The starting design is an 83-residue minibinder that lays its first and third helices against small ribosomal subunit protein uS7 from Desulfovibrio desulfuricans.

Target sequence: MPRKGPVPKREVLPDPIYSSRLITKFVNRLMYDGKKGAAEKIFYSSLEHLAEKTGEEPMRAFEKALDNVKPHMEVKARRVGGATYQVPMEVRPERQVSLSIRWLINYARSRGEKGMTAKLSAELLDAFNGRGGAVKKREDTHRMADANKAFSHYRW

Starting binder sequence: DEGERADRHIAFLKEMASRLKKAQEKVKAGDPSAKEALEEVLKKLEEFRKILQGEKKTPLVKMFLNQVTKLIAHTKMLLKQVQ

Here is the predicted structure of the unmutated complex.
Amino acid sequence: MPRKGPVPKREVLPDPIYSSRLITKFVNRLMYDGKKGAAEKIFYSSLEHLAEKTGEEPMRAFEKALDNVKPHMEVKARRVGGATYQVPMEVRPERQVSLSIRWLINYARSRGEKGMTAKLSAELLDAFNGRGGAVKKREDTHRMADANKAFSHYRW
Amino acid sequence: DEGERADRHIAFLKEMASRLKKAQEKVKAGDPSAKEALEEVLKKLEEFRKILQGEKKTPLVKMFLNQVTKLIAHTKMLLKQVQ
Repeated sequence: MPRKGPVPKREVLPDPIYSSRLITKFVNRLMYDGKKGAAEKIFYSSLEHLAEKTGEEPMRAFEKALDNVKPHMEVKARRVGGATYQVPMEVRPERQVSLSIRWLINYARSRGEKGMTAKLSAELLDAFNGRGGAVKKREDTHRMADANKAFSHYRW
Repeated sequence: DEGERADRHIAFLKEMASRLKKAQEKVKAGDPSAKEALEEVLKKLEEFRKILQGEKKTPLVKMFLNQVTKLIAHTKMLLKQVQ
């Protein structure tokens, strides 16, 4: 008998400072070699710098930066008759969060600043202001979806 | 600006797809103006492909090239039906 329904996901614990499951998800993705303490230090220091630079409450600044990176549309490859098509799809809310976290971390890591705290702080600040690599990735993702949406009404 | 250029390319492709859809309807209806409409679309698409071929091959540009190539092929097929 095939298994029905989704596989249950393990819930992450809220973080100890802001009681946020979102921070825990971010820290878990940021973590390298199981070094959670190092990842937490990097994240909370980056969050302090973000709040300082923006003049905003730390969680509000972080959530704004994340919201600016969340994609609403993406393309998914589909195979039909040996051909591959790029199909525009709405992004589910939980995937929007996962992608935004992934992109913020990946584009922070590719930055030139010295040390991961400086890299992540700079990327978060750019995202808060609607700029940076992660926001650009979201914009390009939407452009790809938009371009393919134009052809959804045509047979070719 | 790279983003603005991409947005203009998207707008152009949307316009060409719309014109091609209308021209295809003219072909089905036996409208004698279908041939001229298809020829105009083909000319614009080929000019656009040349522009894209001169640009850096980013993922967006590669996608635009694939789309324009498909539109050109479809337009040529419709032209054979009215010739």

All structures and binding outcomes here come from prediction, not measurement. Residues numbered above 83 are the target's, and all others named are the binder's.

The site is a target helix and the tail after it. From binder helix 1, G3, D7 and I10 meet R143, K14 pairs with D146, and A17 and K21 reach Y154. Helix 3 runs from L60, beside M144, to H74, beside W156. Each design is made from the incumbent, the best so far, and its mutations carry forward only if it takes that place.

D7 forms a salt bridge with R143, and K21 rests on Y154. Suppose D to E at position 7 and K to F at position 21 were present. Would predicted binding be poorer?

Result: Yes, far poorer. No reliable pose emerges. Glutamate's extra length may upset the salt bridge, but neither mutation is tested alone.

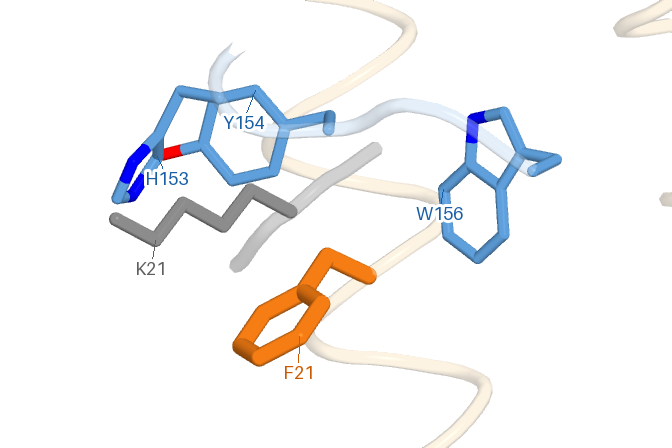
K to F at position 21, with the old side chain gray, the new one orange, and target H153, Y154 and W156 blue. Only one of the repeated predictions is pictured each time, with dashes for its possible hydrogen bonds; only those that persist from model to model count as bonds in the text.

S18 grazes Y154, and K21 leans on it. How does a design with S to F at position 18 and K to E at position 21 fare against the incumbent?

Result: It is predicted to fare about equally. Both new side chains lie against Y154, and A17 and L20 reach W156. Losses elsewhere, including the K14 salt bridge to D146, may cancel these gains.

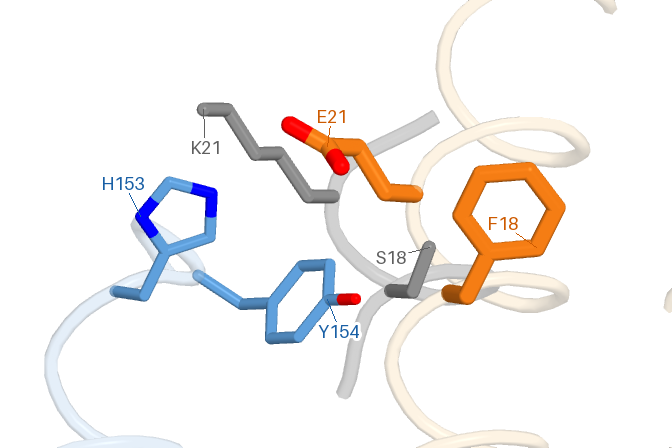
S to F at position 18 and K to E at position 21, with target H153 and Y154.

M63 covers M144 and A147, and K70 touches W156. Tighter or looser binding after M to W at position 63 and K to V at position 70?

Result: Looser, by prediction. The pose is uncertain, so crowding by the rigid tryptophan and lost reach with the short valine are only possibilities.

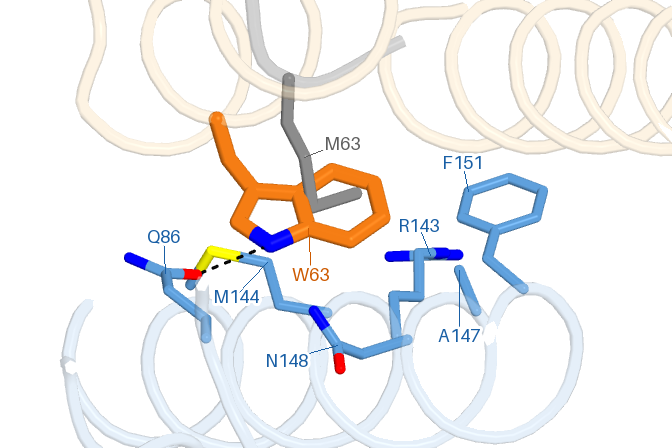
M to W at position 63, with target M144, A147 and N148.

I10 sits against R143 and A147, and H74 against W156. Is weaker binding predicted with I to V at position 10 and H to W at position 74?

Result: Yes, far weaker binding is predicted. The binder cannot be placed reliably. Tryptophan, the larger change, may fit poorly, though its effect is not isolated.

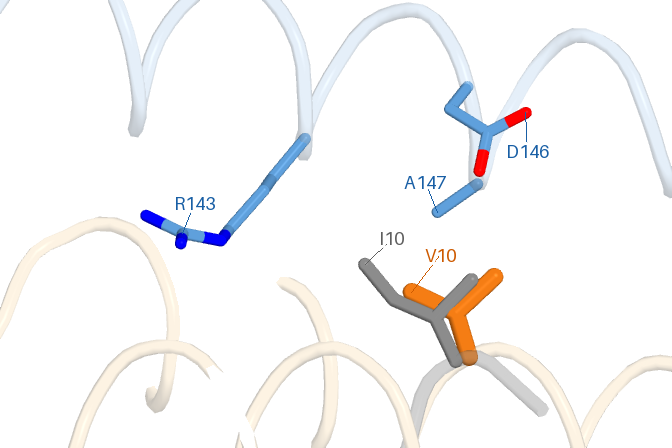
I to V at position 10, with target R143, D146 and A147.

L13 brushes F151, and L71 rests on it. Suppose L to M at position 13 and L to F at position 71 were present. Would predicted binding suffer?

Result: No, it is about as good as before. M13 meets F151, F71 lies against W156, and Q24 and H74 hydrogen-bond to W156. I10, A17 and K70 lose contacts, suggesting an even trade.

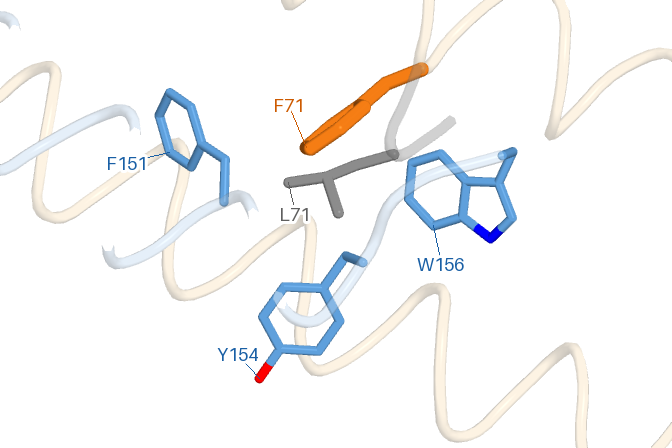
L to F at position 71, with target F151, Y154 and W156.

M63 contacts M144 and A147, while Q67 touches F151 and hydrogen-bonds to N148. How does the binder fare with M to R at position 63 and Q to L at position 67?

Result: About equally, in the model. R63 lies along Q86, M144 and N148, and L67 meets A147 and F151. Arginine's long, flexible chain may stand in for methionine, and nonpolar contact may offset the lost hydrogen bond.

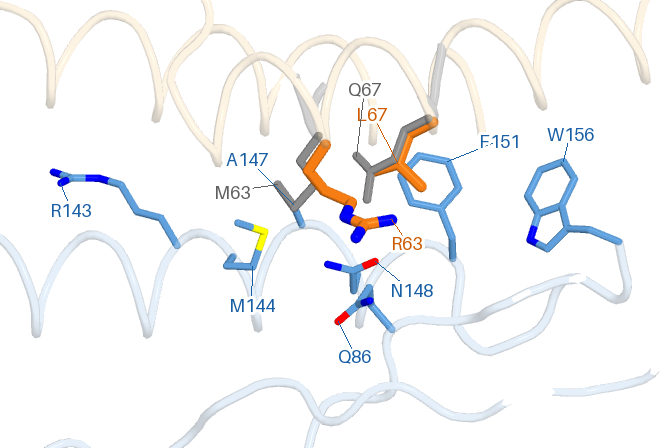
M to R at position 63 and Q to L at position 67, with target Q86, M144, A147, N148 and F151.

The backbone of G3 hydrogen-bonds to R143, and K21 touches Y154. Tighter or looser after G to E at position 3 and K to Y at position 21?

Result: Predicted binding is much looser. There is no trustworthy pose, so contacts cannot explain the drop.

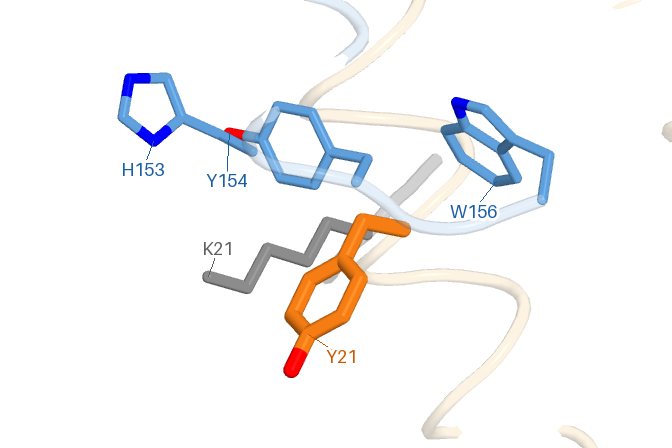
K to Y at position 21, with target H153, Y154 and W156.

D7 pairs with R143, and K21 lies on Y154. Would weaker binding be expected with D to L at position 7 and K to L at position 21?

Result: Yes, much weaker binding is expected. The placement is unresolved. Leucine cannot form a salt bridge, a plausible cause, although position 21 changes too.

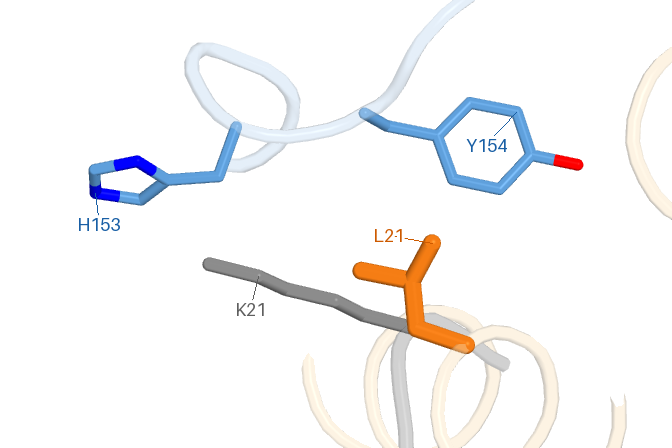
K to L at position 21, with target H153 and Y154.

G3 meets R143 through its backbone, and P59 skims M144. Suppose G to W at position 3 and P to V at position 59 were present. Would the modelled binder be poorer?

Result: Yes, far poorer, with no dependable pose. Tryptophan may block the close approach that glycine allows, or losing proline may alter the start of helix 3.

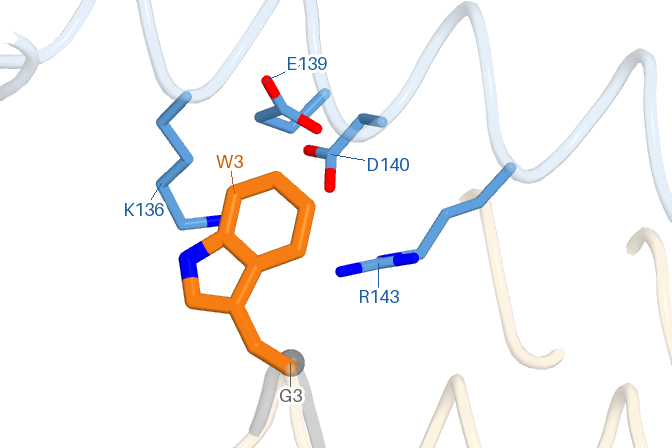
G to W at position 3, with target K136, D140 and R143.

D7 bridges to R143, and L60 nestles against D140, R143 and M144. How does a design with D to Q at position 7 and L to W at position 60 fare?

Result: It is predicted to fare worse, and its pose is doubtful. Lost charge and added bulk could each disturb the fit around R143.

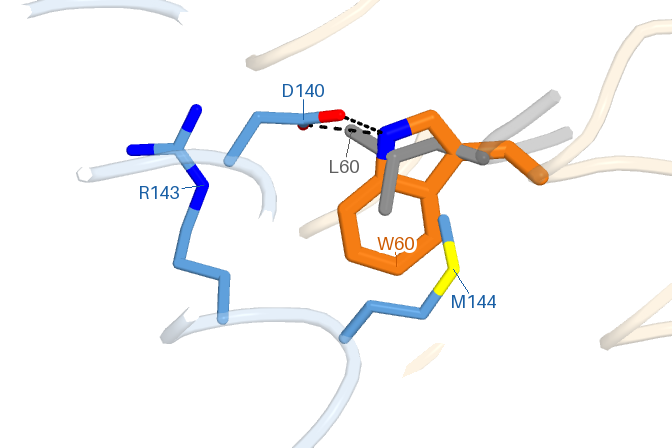
L to W at position 60, with target D140, R143 and M144.

D7 pairs its charge with R143, and M63 lies over M144 and A147. Tighter or looser after D to L at position 7 and M to Y at position 63?

Result: Far looser, as computed, with no convincing placement. Every design lacking D7 has fallen behind, which suggests that its salt bridge matters, though each carries a second mutation.

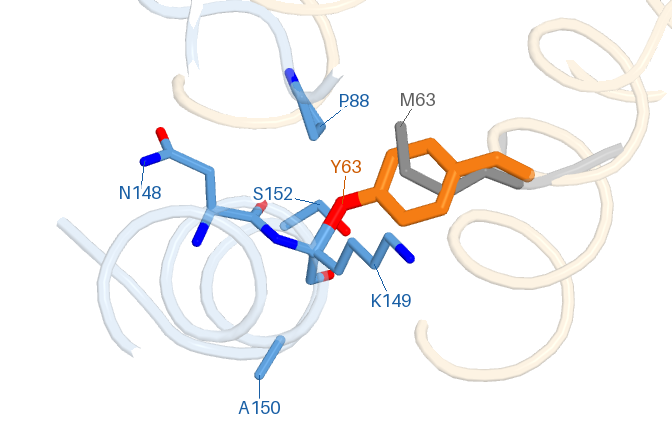
M to Y at position 63, with the old binder laid onto the new pose and target P88, N148, K149, A150 and S152 drawn.

G3 offers its backbone to R143, and K21 contacts Y154. Is weaker binding expected with G to S at position 3 and K to E at position 21?

Result: Yes, weaker binding is predicted, and the pose is unsettled. Since E21 is tolerated alongside F18, suspicion falls on the loss of glycine.

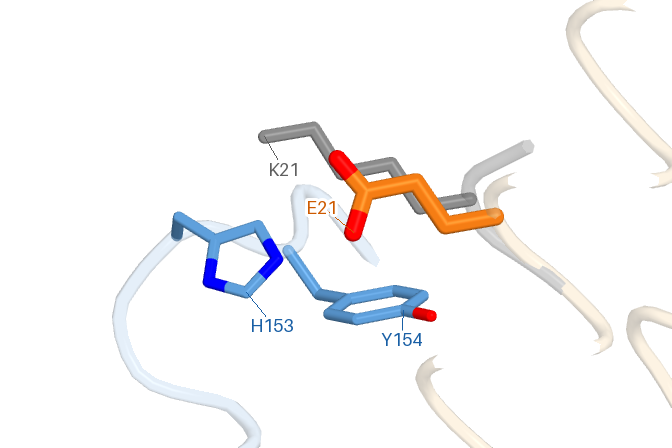
K to E at position 21, with target H153 and Y154.

K21 rests on Y154, while Q67 hydrogen-bonds to N148 and touches F151. Suppose K to S at position 21 and Q to M at position 67 were present. Would predicted binding be poorer?

Result: No, far better, and this design replaces the start as the incumbent. M67 spreads over A147, N148 and F151. S21 hardly reaches Y154, while Q24 gains hydrogen bonds to Y154 and the R155 backbone. Flexible methionine may suit this largely nonpolar patch, and small serine may let the tail approach Q24, but their contributions cannot be separated.

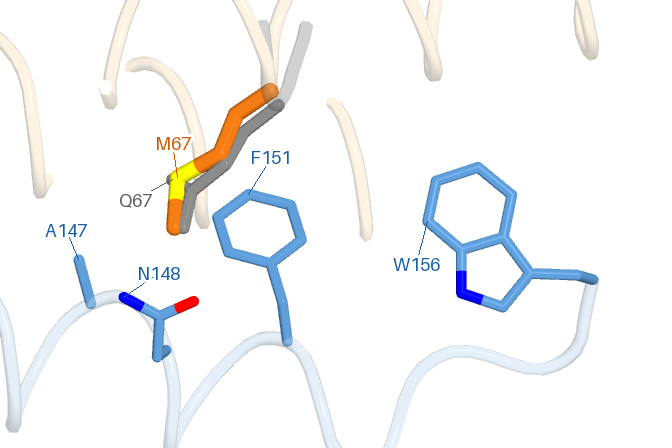
Q to M at position 67, with target A147, N148, F151 and W156.

In the new incumbent, M63 still covers M144 and A147. How does M to N at position 63 fare?

Result: It fares worse in the prediction. N63 keeps M144 and hydrogen-bonds to N148, but M67 loses N148 and Q24 loses its hydrogen bonds to the tail. A short polar side chain seems a poor substitute for a long, flexible one here.

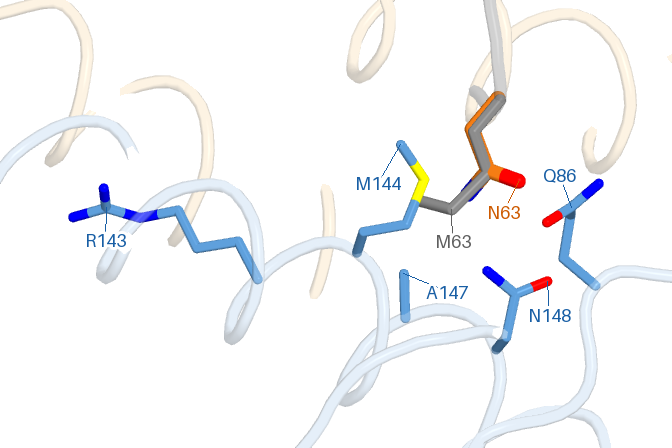
M to N at position 63, with target M144, A147 and N148.

L13 now sits against F151. Tighter or looser after L to F at position 13?

Result: Neither, really, as modelled. F13 also meets F151, while small gains and losses appear elsewhere. The ring apparently adds little to what leucine supplies, and L13 stays.

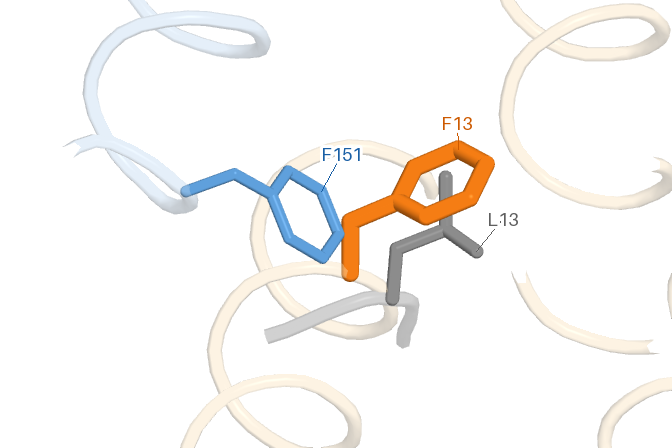
L to F at position 13, with target F151.

A17 touches F151. Would weaker binding be predicted with A to L at position 17?

Result: No, better binding is predicted, and this design becomes the incumbent. L17 spans A150, F151 and Y154, while K70 shifts from W156 to F151 and L13 leaves F151. The gain belongs to this single mutation, probably because leucine fills nonpolar space that alanine cannot reach.

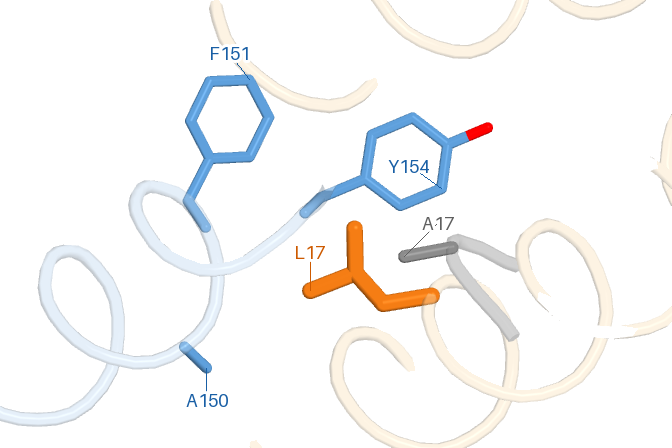
A to L at position 17, with target A150, F151 and Y154.

I10 leans on R143, and F64 just grazes A147. Suppose I to V at position 10 and F to L at position 64 were present. Would predicted binding be poorer?

Result: No, slightly better, and both mutations are kept. V10 meets A147, which L64 still only brushes. A6 gains R143, L13 gains A147, and M63 leaves A147. The smaller side chains may let the helices settle. Valine's acceptance also hints that W74 caused the earlier drop, although the surrounding sequence differs.

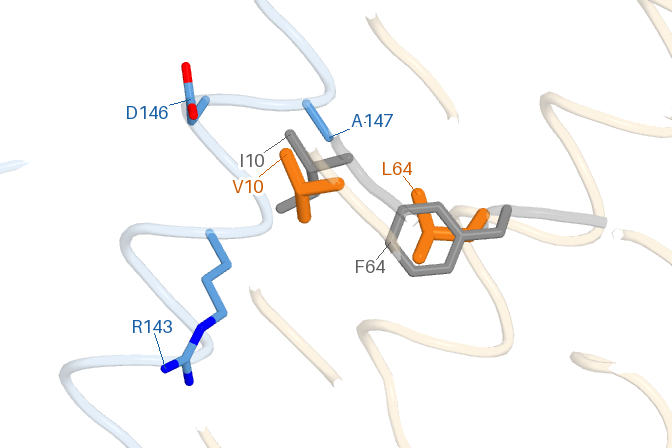
I to V at position 10 and F to L at position 64, with target R143, D146 and A147.

This last design is the best overall. It carries V10, L17, S21, L64 and M67, has a confidently modelled interface, and is predicted to bind far better than the start.

Final binder sequence: DEGERADRHVAFLKEMLSRLSKAQEKVKAGDPSAKEALEEVLKKLEEFRKILQGEKKTPLVKMLLNMVTKLIAHTKMLLKQVQ

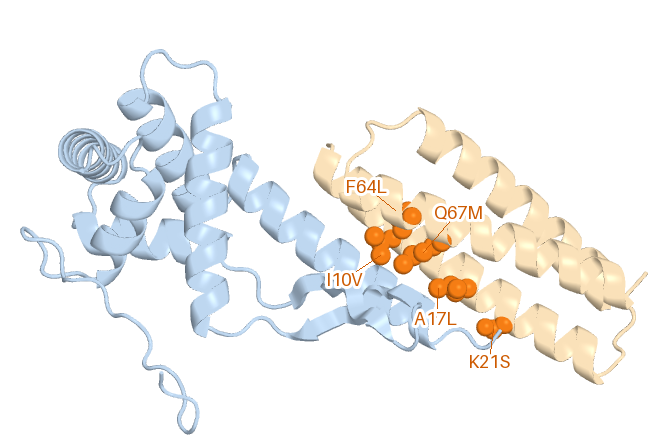
The whole final complex, with the target pale blue, the binder pale orange, and side chains that differ from the start as orange spheres.

At the charged end of the site, the predictions favor glycine at position 3 and aspartate at position 7 to hold R143, flanked by salt bridges from E2 to K136 and K14 to D146. In the middle, they favor moderately sized nonpolar side chains: V10 and L13 on A147, L60 and M63 on M144, and L17 and M67 around F151. Leucine at position 17 has the cleanest support. At the tail, they favor a small residue at position 21 in company with M67, hydrogen bonds from Q24, and L71 and H74 against Y154 and W156.

The predictions disfavor short, polar asparagine at position 63. On the weaker evidence of paired mutations, they also disfavor replacing G3 or D7, placing tryptophan at position 60 or 74, and putting a large aromatic ring at position 63.